Engineer: A helical tyrosine stands out at this site on a nucleotidyltransferase domain-containing protein from Eubacteriales.

The target: MLNQDKHIYEVENIKKQIIRRYKPHKIILFGSLAKGVIKKNSDIDICIVKDTEDKRSLISDIYINIDSTCPFDVIVYTLKEWEDNIKDNTSFAYNIFEEGKLLYGRYC

The starting antibody Fv: VH: QVQLVQSGAEVKKPGASVKVSCKAFGYTFTDHYLHWVRQAPGQGLEWVGWINPEDGDTNYAQKFQGRVTMTRDTSISTAYMELSRLRSDDTAVYYCARPEGLVGEKEIWGQGTMVTVSS VL: DIQMTQSPSSVSASVGDRVTIACRASESIEHYLNWYQQRPGKAPQLLIYAADTLQSGVPSRFSGSGSGTDFTLTINSLQPEDFATYYCQQVESDTRTFGGGTKLEIK

The predicted pose of the binder on its target:
Amino acid sequence: MLNQDKHIYEVENIKKQIIRRYKPHKIILFGSLAKGVIKKNSDIDICIVKDTEDKRSLISDIYINIDSTCPFDVIVYTLKEWEDNIKDNTSFAYNIFEEGKLLYGRYC
Amino acid sequence: QVQLVQSGAEVKKPGASVKVSCKAFGYTFTDHYLHWVRQAPGQGLEWVGWINPEDGDTNYAQKFQGRVTMTRDTSISTAYMELSRLRSDDTAVYYCARPEGLVGEKEIWGQGTMVTVSS
Amino acid sequence: DIQMTQSPSSVSASVGDRVTIACRASESIEHYLNWYQQRPGKAPQLLIYAADTLQSGVPSRFSGSGSGTDFTLTINSLQPEDFATYYCQQVESDTRTFGGGTKLEIK
């Protein structure tokens, strides 16, 4: 399987499942795939902006319930955490904001 | 803009070889696989193979294994497909295509190269 | 190579009709399926990828469904520009395989 063709299909598949099950505020692709520098076995890195009382439980639920044929990693920010962190240019969220590709989102 | 430009039409005799070129414009040539697809007159689409321009890795449809060679020259952003031991049923339009990329890069097809094999 | 079987091979329909085209894979390809549209004299164009995701700019009257081995393309309310040949393509394996095509003709 071509790494680019397989990744685009898996990213779309992951995105659809996350939207259906969790209804997040945003989904952002980050890392090497988001930069367009796609090599064999590039990881799928997903940032989810969604309000939750327990990020660890949400992340665990995602890994249990989202079907994927490729490994993927998830980071979660609440909406407030996201908005606060993207103002700080030393934060990881700032890097995701600047270099990531928004796959799904609402501007409220 | 982003486009793929292929070499011109070829007329060949049975037993000969043909080499079709596909030059990429407007994007980083080594960041995307290139596919070759052919279509005989009045017939359906037939996948020939792909090349990864970064490292030159290739994969071919079983039907073409042993007769097709895909290469590239990264210095001029150009891919090549060579088909040997031509038969009349190799008469077709040959396309190169760049599949859709993750960062909103649409799938792009070349204009096609007609290869006619006749005695 | 994975075999792809399309049906029907041709269909006649009128503007405004709803048309469904089927594609069957010889083994599971999960959601790794593309649909292409090819108008006469033109290169093919990607219409749907990942079984049901419309390519940017594709009208919403097109939809895809299915997973595993059985897939469908549906065109609601046919327009004059939709009379073309449609191909499915599996992209699950390292080799890609097109279906035989379905020619959609004006009645």
């Amino acid at each position: 399987m071509l790494n680019q063709d397989k990744h685009i299909y898996e990213v779309e598949n992951i995105k659809k499942q996350i939207i259906r099950r969790y209804k997040p505020h945003k989904i952002i692709l980050f890392g090497s795939l988001a930069k367009g520098v796609i090599k064999k076995n590039s990881d799928i890195d997903i940032c989810i902006v969604k309000d939750t009382e327990d990020k660890r439980s949400l992340i665990s639920d995602i890994y249990i319930n989202i079907d994927s044929t490729c490994p993927f990693d998830v980071i979660v920010y609440t909406l407030k955490e996201w908005e606060d962190n993207i103002k700080d240019n030393t934060s990881f969220a700032y890097n995701i904001f600047e270099e990531g590709k928004l796959l799904y989102g609402r501007y409220c | 803009q982003v486009q793929l430009v292929q070499s011109g039409a070829e007329v060949k005799k049975p037993g000969a070889s043909v080499k079709v070129s596909c030059k990429a414009f407007g994007y980083t040539f080594t960041d995307h696989y290139l596919h070759w697809v052919r279509q005989a007159p009045g017939q359906g689409l037939e996948w020939v193979g792909w090349i990864n321009p970064e490292d030159g890795d290739t994969n071919y449809a079983q039907k073409f294994q042993g007769r097709v060679t895909m290469t590239r020259d990264t210095s001029i952003s150009t891919a090549y497909m060579e088909l040997s031991r031509l038969r009349s049923d190799d008469t077709a339009v040959y396309y190169c295509a760049r599949p859709e990329g993750l960062v909103g890069e649409k799938e792009i097809w070349g204009q096609g190269t007609m290869v006619t094999v006749s005695s | 190579d994975i075999q792809m079987t399309q049906s029907p091979s041709s269909v006649s329909a009128s503007v405004g009709d709803r048309v469904t085209i089927a594609c069957r894979a010889s083994e599971s390809i999960e959601h790794y399926l593309n649909w292409y549209q090819q108008r006469p004299g033109k290169a093919p164009q990607l219409l749907i990828y990942a079984a049901d995701t419309l390519q940017s700019g594709v009208p919403s009257r097109f939809s895809g469904s299915g997973s595993g081995t059985d897939f469908t393309l549906t065109i609601n309310s046919l327009q004059p520009e939709d009379f073309a040949t449609y191909y499915c393509q599996q992209v699950e394996s390292d080799t890609r395989t097109f279906g035989g095509g379905t020619k959609l003709e004006i009645k």

Analyst: That is Y9, surrounded by light-chain residues. Every structure and binding effect here is a computed prediction, not a measurement. Numbering runs sequentially along each chain, and residues without a chain label are the target's.

Engineer: What about heavy-chain V103P with light-chain H31S? The valine grazes L33 and A34; the histidine hydrogen-bonds to E10 and touches N13.

Analyst: The trial ranks worse, so the start stays. No reliable pose emerges to explain why.

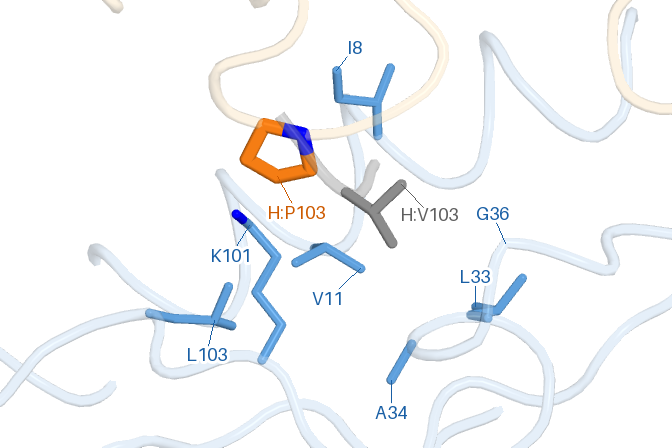
Heavy-chain V103P is overlaid on the earlier pose near L33 and A34, with the old side chain gray, the new orange and target residues blue. Only one of the repeated predictions is pictured each time, with dashes for its possible hydrogen bonds; the text goes by what most predictions agree on, which may be fewer bonds.

Engineer: And heavy-chain V103P with heavy-chain L102I and light-chain H31F? The leucine contacts H7, I8, V11 and L33.

Analyst: A predicted gain makes this the running best. Isoleucine meets L33, proline I8 and L103, and phenylalanine Y9 and N13. Better nonpolar fit probably helps, though no mutation is isolated.

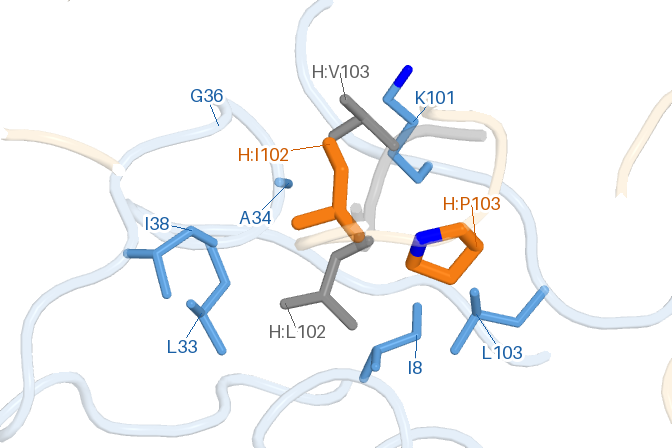
Heavy-chain L102I and V103P appear with I8, L33 and L103.

Engineer: Light-chain F31R and R96L? The phenylalanine rests on Y9 and N13; the arginine forms a salt bridge with D5 and bonds to its backbone.

Analyst: That is a large predicted loss, with no dependable pose. Removing aromatic packing, a charge pair or both may be responsible.

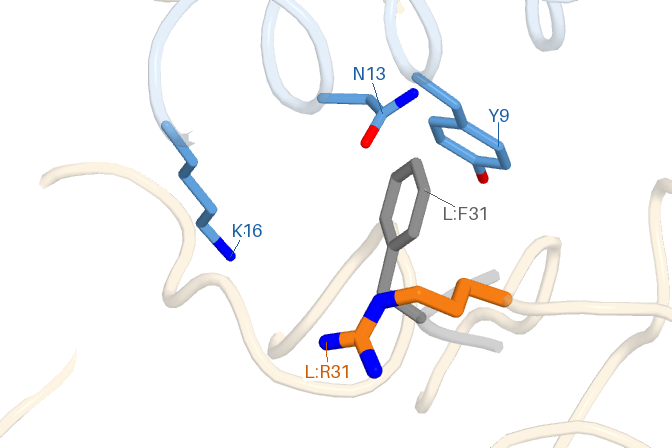
Light-chain F31R is shown with Y9, N13 and K16.

Engineer: How about heavy-chain W50N with light-chain D52W and V91M? The originals respectively touch Q4, pair with K16 and contact Y9.

Analyst: The combination is predicted to be neutral and is dropped. Asparagine skims D5, tryptophan lies against K16, and methionine reaches D5, K6 and Y9. Added packing may offset the lost salt bridge.

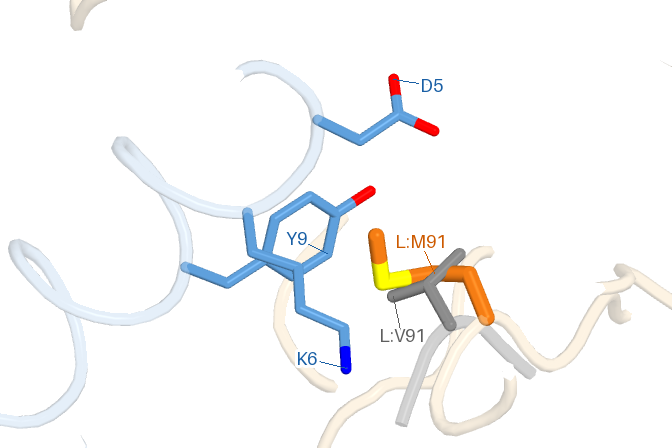
Light-chain V91M appears with D5, K6 and Y9.

Engineer: Heavy-chain Y33A and E100P? The tyrosine hydrogen-bonds to Q4 and touches D5, while the glutamate leans on I8.

Analyst: They rank better and are carried forward. Alanine keeps Q4, proline keeps I8, and heavy-chain G101 gains a backbone hydrogen bond to I8. Less bulk and a stiffer loop may improve seating.

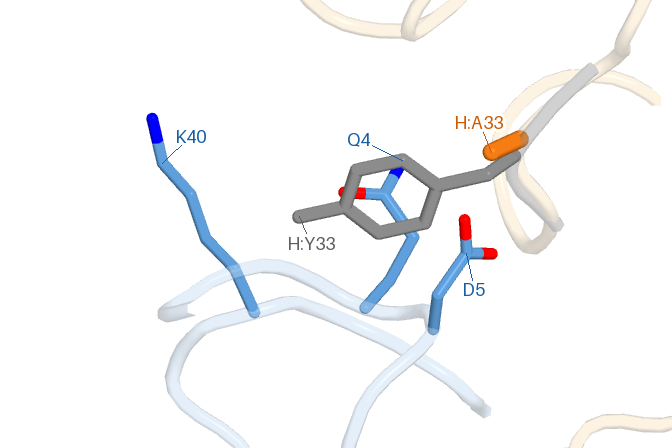
Heavy-chain Y33A is drawn with Q4, D5 and K40.

Engineer: What of heavy-chain W50E, where the tryptophan now touches N3?

Analyst: It ranks about the same, so tryptophan stays. Glutamate lands near the likewise negative D5; the contacts don't explain why that is tolerated.

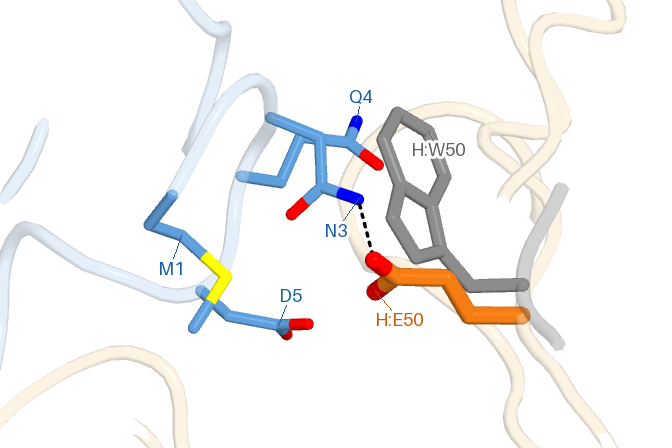
Heavy-chain W50E appears with N3, Q4 and D5.

Engineer: Heavy-chain T30D with light-chain Y32H? The threonine brushes K39; the tyrosine contacts Y9 and hydrogen-bonds to E10.

Analyst: The pair is predicted to be beneficial and joins the running best. The aspartate's backbone bonds to Q4, while histidine keeps Y9 without the E10 bond. That bond seems dispensable, and the added acid may suit the nearby lysine.

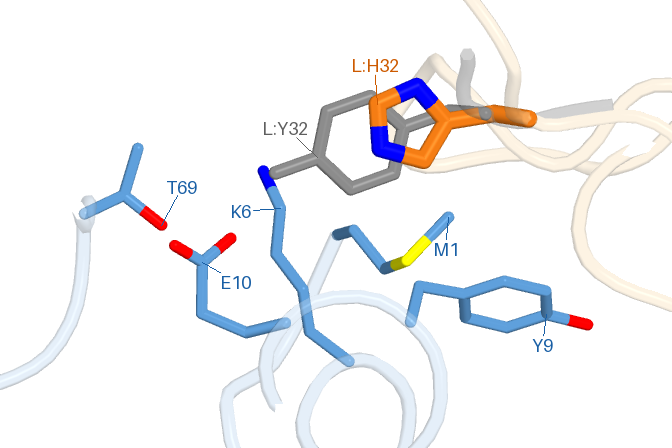
Light-chain Y32H is shown with K6, Y9 and E10.

Engineer: What about heavy-chain N59D, G101I and P103H? The asparagine has no stable contact, the glycine bonds to I8's backbone, and the proline touches I8, V11 and L103.

Analyst: This trial ranks far worse. Aspartate finds no partner, isoleucine contacts G36 and I38 without the I8 bond, and histidine retains only L103. The loop probably cannot accommodate these larger residues in its earlier shape.

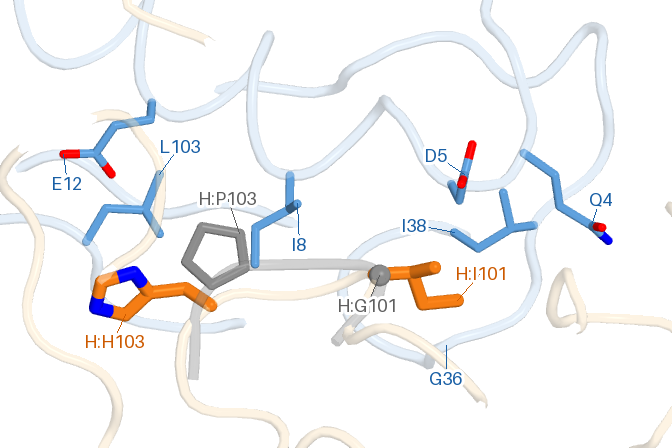
Heavy-chain P103H and G101I appear with I8, G36, I38 and L103.

Engineer: And the reversions heavy-chain A33Y and light-chain F31H? The alanine's backbone bonds to Q4; the phenylalanine covers Y9 and N13.

Analyst: Together they bring a large predicted loss. Tyrosine keeps that bond and reaches L2, but histidine scarcely meets Y9, and heavy-chain D30 and D31 lose backbone bonds to Q4 and I38. Crowding and poorer ring packing could both contribute.

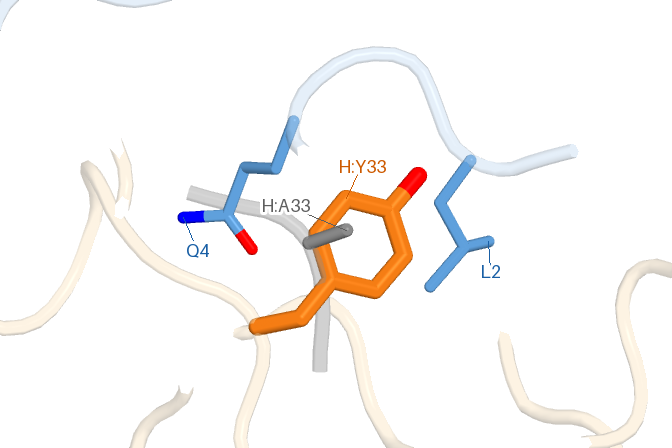
Heavy-chain A33Y is drawn with L2 and Q4.

Engineer: Heavy-chain N52S and D57A with light-chain T53S? The asparagine skims Q4, the aspartate skims K40, and the threonine touches and hydrogen-bonds to E12.

Analyst: They are predicted to be deleterious. The serines bond to Q4 and E12 respectively, alanine has no lasting contact, and light-chain N34 loses its packing against Y9. New hydrogen bonds apparently need not compensate for losses elsewhere.

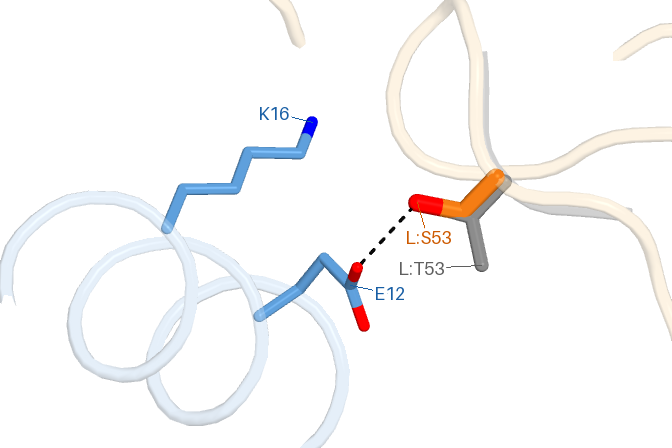
Light-chain T53S appears with E12 and K16.

Engineer: How do heavy-chain D55K and light-chain N34H fare? The aspartate forms a salt bridge with K40; the asparagine sits against Y9 and hydrogen-bonds to it.

Analyst: They rank far worse, and the pose is uncertain. Lysine may repel K40, and histidine may fit poorly beside Y9.

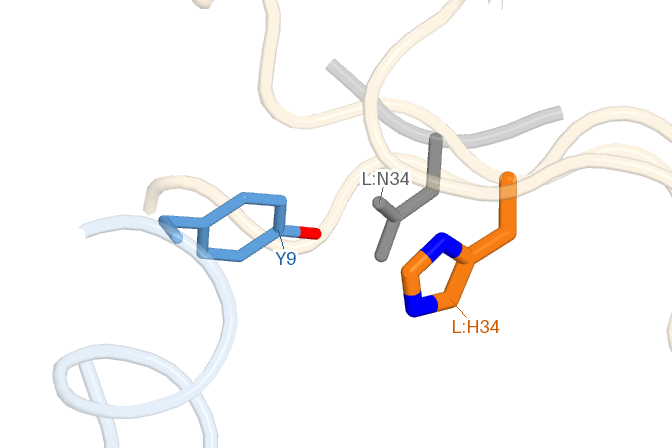
Light-chain N34H is shown with Y9.

Engineer: Heavy-chain I102T alone? The isoleucine now nestles among L29, L33, A34 and K101.

Analyst: The result is a predicted loss. Threonine retains only A34, suggesting that this largely hydrophobic patch prefers a larger, nonpolar side chain.

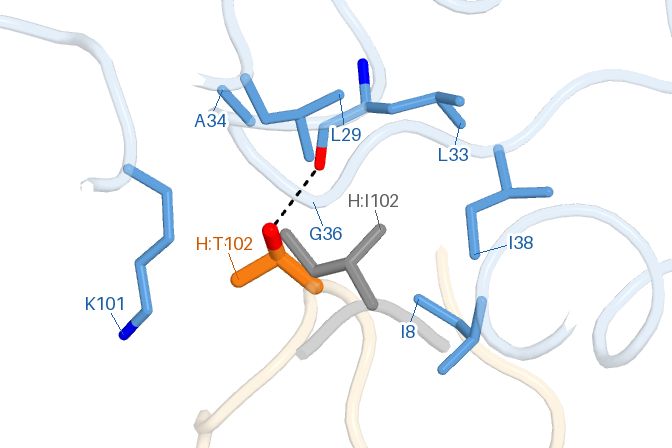
Heavy-chain I102T appears with L29, L33, A34 and K101.

Engineer: Then heavy-chain I102L and P103I? The isoleucine occupies that same patch, and the proline contacts I8, V11 and L103.

Analyst: These are predicted to be strongly deleterious, leaving no trustworthy pose. Both replacements are hydrophobic, so side-chain shape or proline's backbone restraint probably matters too.

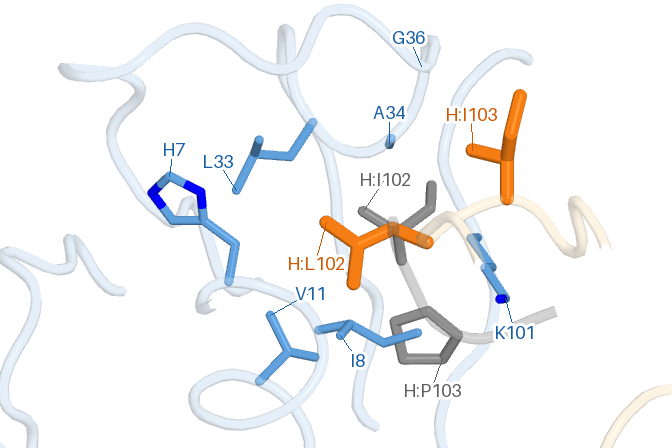
Heavy-chain I102L and P103I are drawn with I8, V11 and L33.

Engineer: What about heavy-chain W50L? In the running best, the tryptophan only brushes Q4 and D5.

Analyst: It ranks better and is kept. Leucine merely grazes D5, but heavy-chain A33 gains D5, and heavy-chain N52 meets N3 and bonds to Q4's backbone. Heavy-chain H35 loses its D5 hydrogen bond. A smaller, still nonpolar residue may let its neighbors settle, as the asparagine and glutamate trials bring no predicted gain.

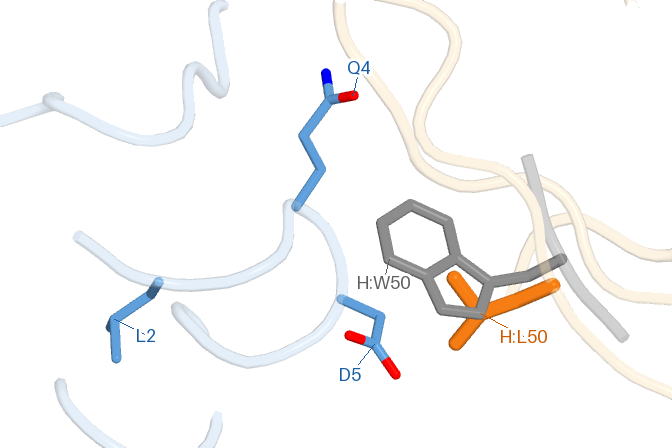
Heavy-chain W50L appears with L2, Q4 and D5.

Engineer: Heavy-chain H35R and E54Q? The histidine touches D5. The glutamate rests on K39, bonds to K40's backbone, and bonds through its own backbone to Q4.

Analyst: A large predicted loss follows. Arginine forms a salt bridge with D5 and glutamine keeps K39 and K40, but heavy-chain D31 loses its I38 bond and light-chain R96 nears the positive K6. Arginine's bulk or the missing negative charge may outweigh the new bridge.

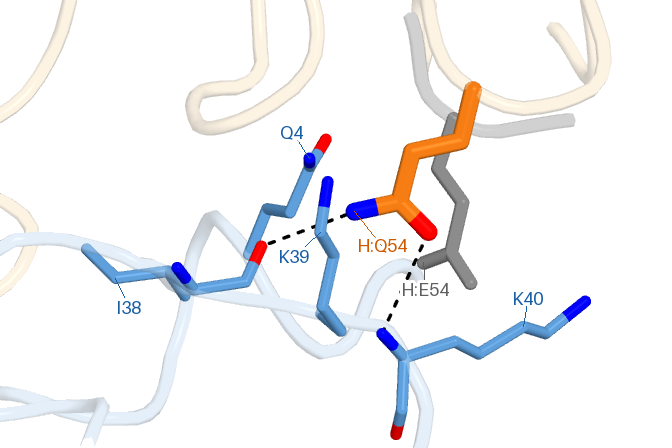
Heavy-chain E54Q is shown with Q4, K39 and K40.

Engineer: And heavy-chain E54K alone, replacing that glutamate beside Q4, K39 and K40?

Analyst: It ranks far worse. Lysine hardly reaches K39, and heavy-chain D31 loses its K39 salt bridge and I38 bond. Repulsion from the target's lysines is the likely cause.

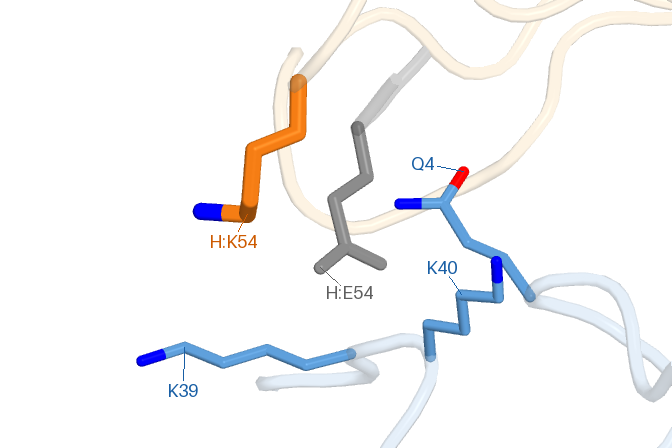
Heavy-chain E54K appears with Q4, K39 and K40.

Engineer: Which design is best overall?

Analyst: The one with heavy-chain T30D, Y33A, W50L, E100P, L102I and V103P, plus light-chain H31F and Y32H. It ranks far better than the start, with a confidently predicted interface.

Its sequence: VH: QVQLVQSGAEVKKPGASVKVSCKAFGYTFDDHALHWVRQAPGQGLEWVGLINPEDGDTNYAQKFQGRVTMTRDTSISTAYMELSRLRSDDTAVYYCARPPGIPGEKEIWGQGTMVTVSS VL: DIQMTQSPSSVSASVGDRVTIACRASESIEFHLNWYQQRPGKAPQLLIYAADTLQSGVPSRFSGSGSGTDFTLTINSLQPEDFATYYCQQVESDTRTFGGGTKLEIK

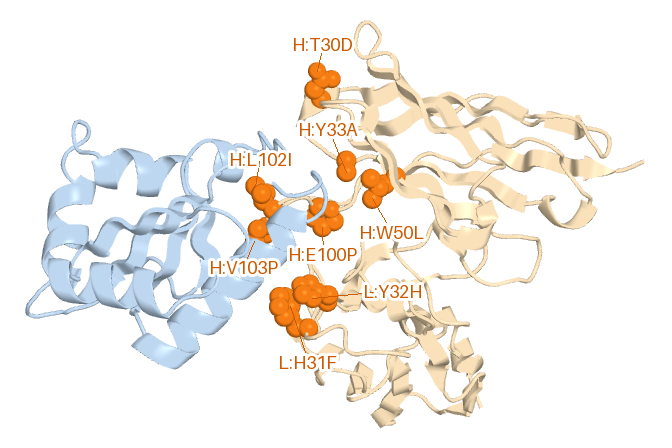
The final complex shows the target in pale blue and the binder in pale orange, with side chains changed from the start as orange spheres.

Engineer: So what does this target want?

Analyst: Around Y9, the predictions favor rings at light-chain F31 and H32 and a hydrogen bond from light-chain N34. Against I8, V11, L29 and L33, they favor heavy-chain P100, G101, I102 and P103, a shaped nonpolar loop with a backbone bond to I8. K39 and K40 suit acids at heavy-chain D31, E54, D55 and D57. Near Q4 and D5, the preference is for small heavy-chain A33, nonpolar heavy-chain L50 and positive light-chain R96.

They disfavor positive charge facing the lysine pair and a small polar residue at heavy-chain position 102. Less certainly, because those mutations come in groups, they also argue against bulk at heavy-chain positions 33, 35 and 101, replacing heavy-chain P103, and removing light-chain F31, N34 or R96.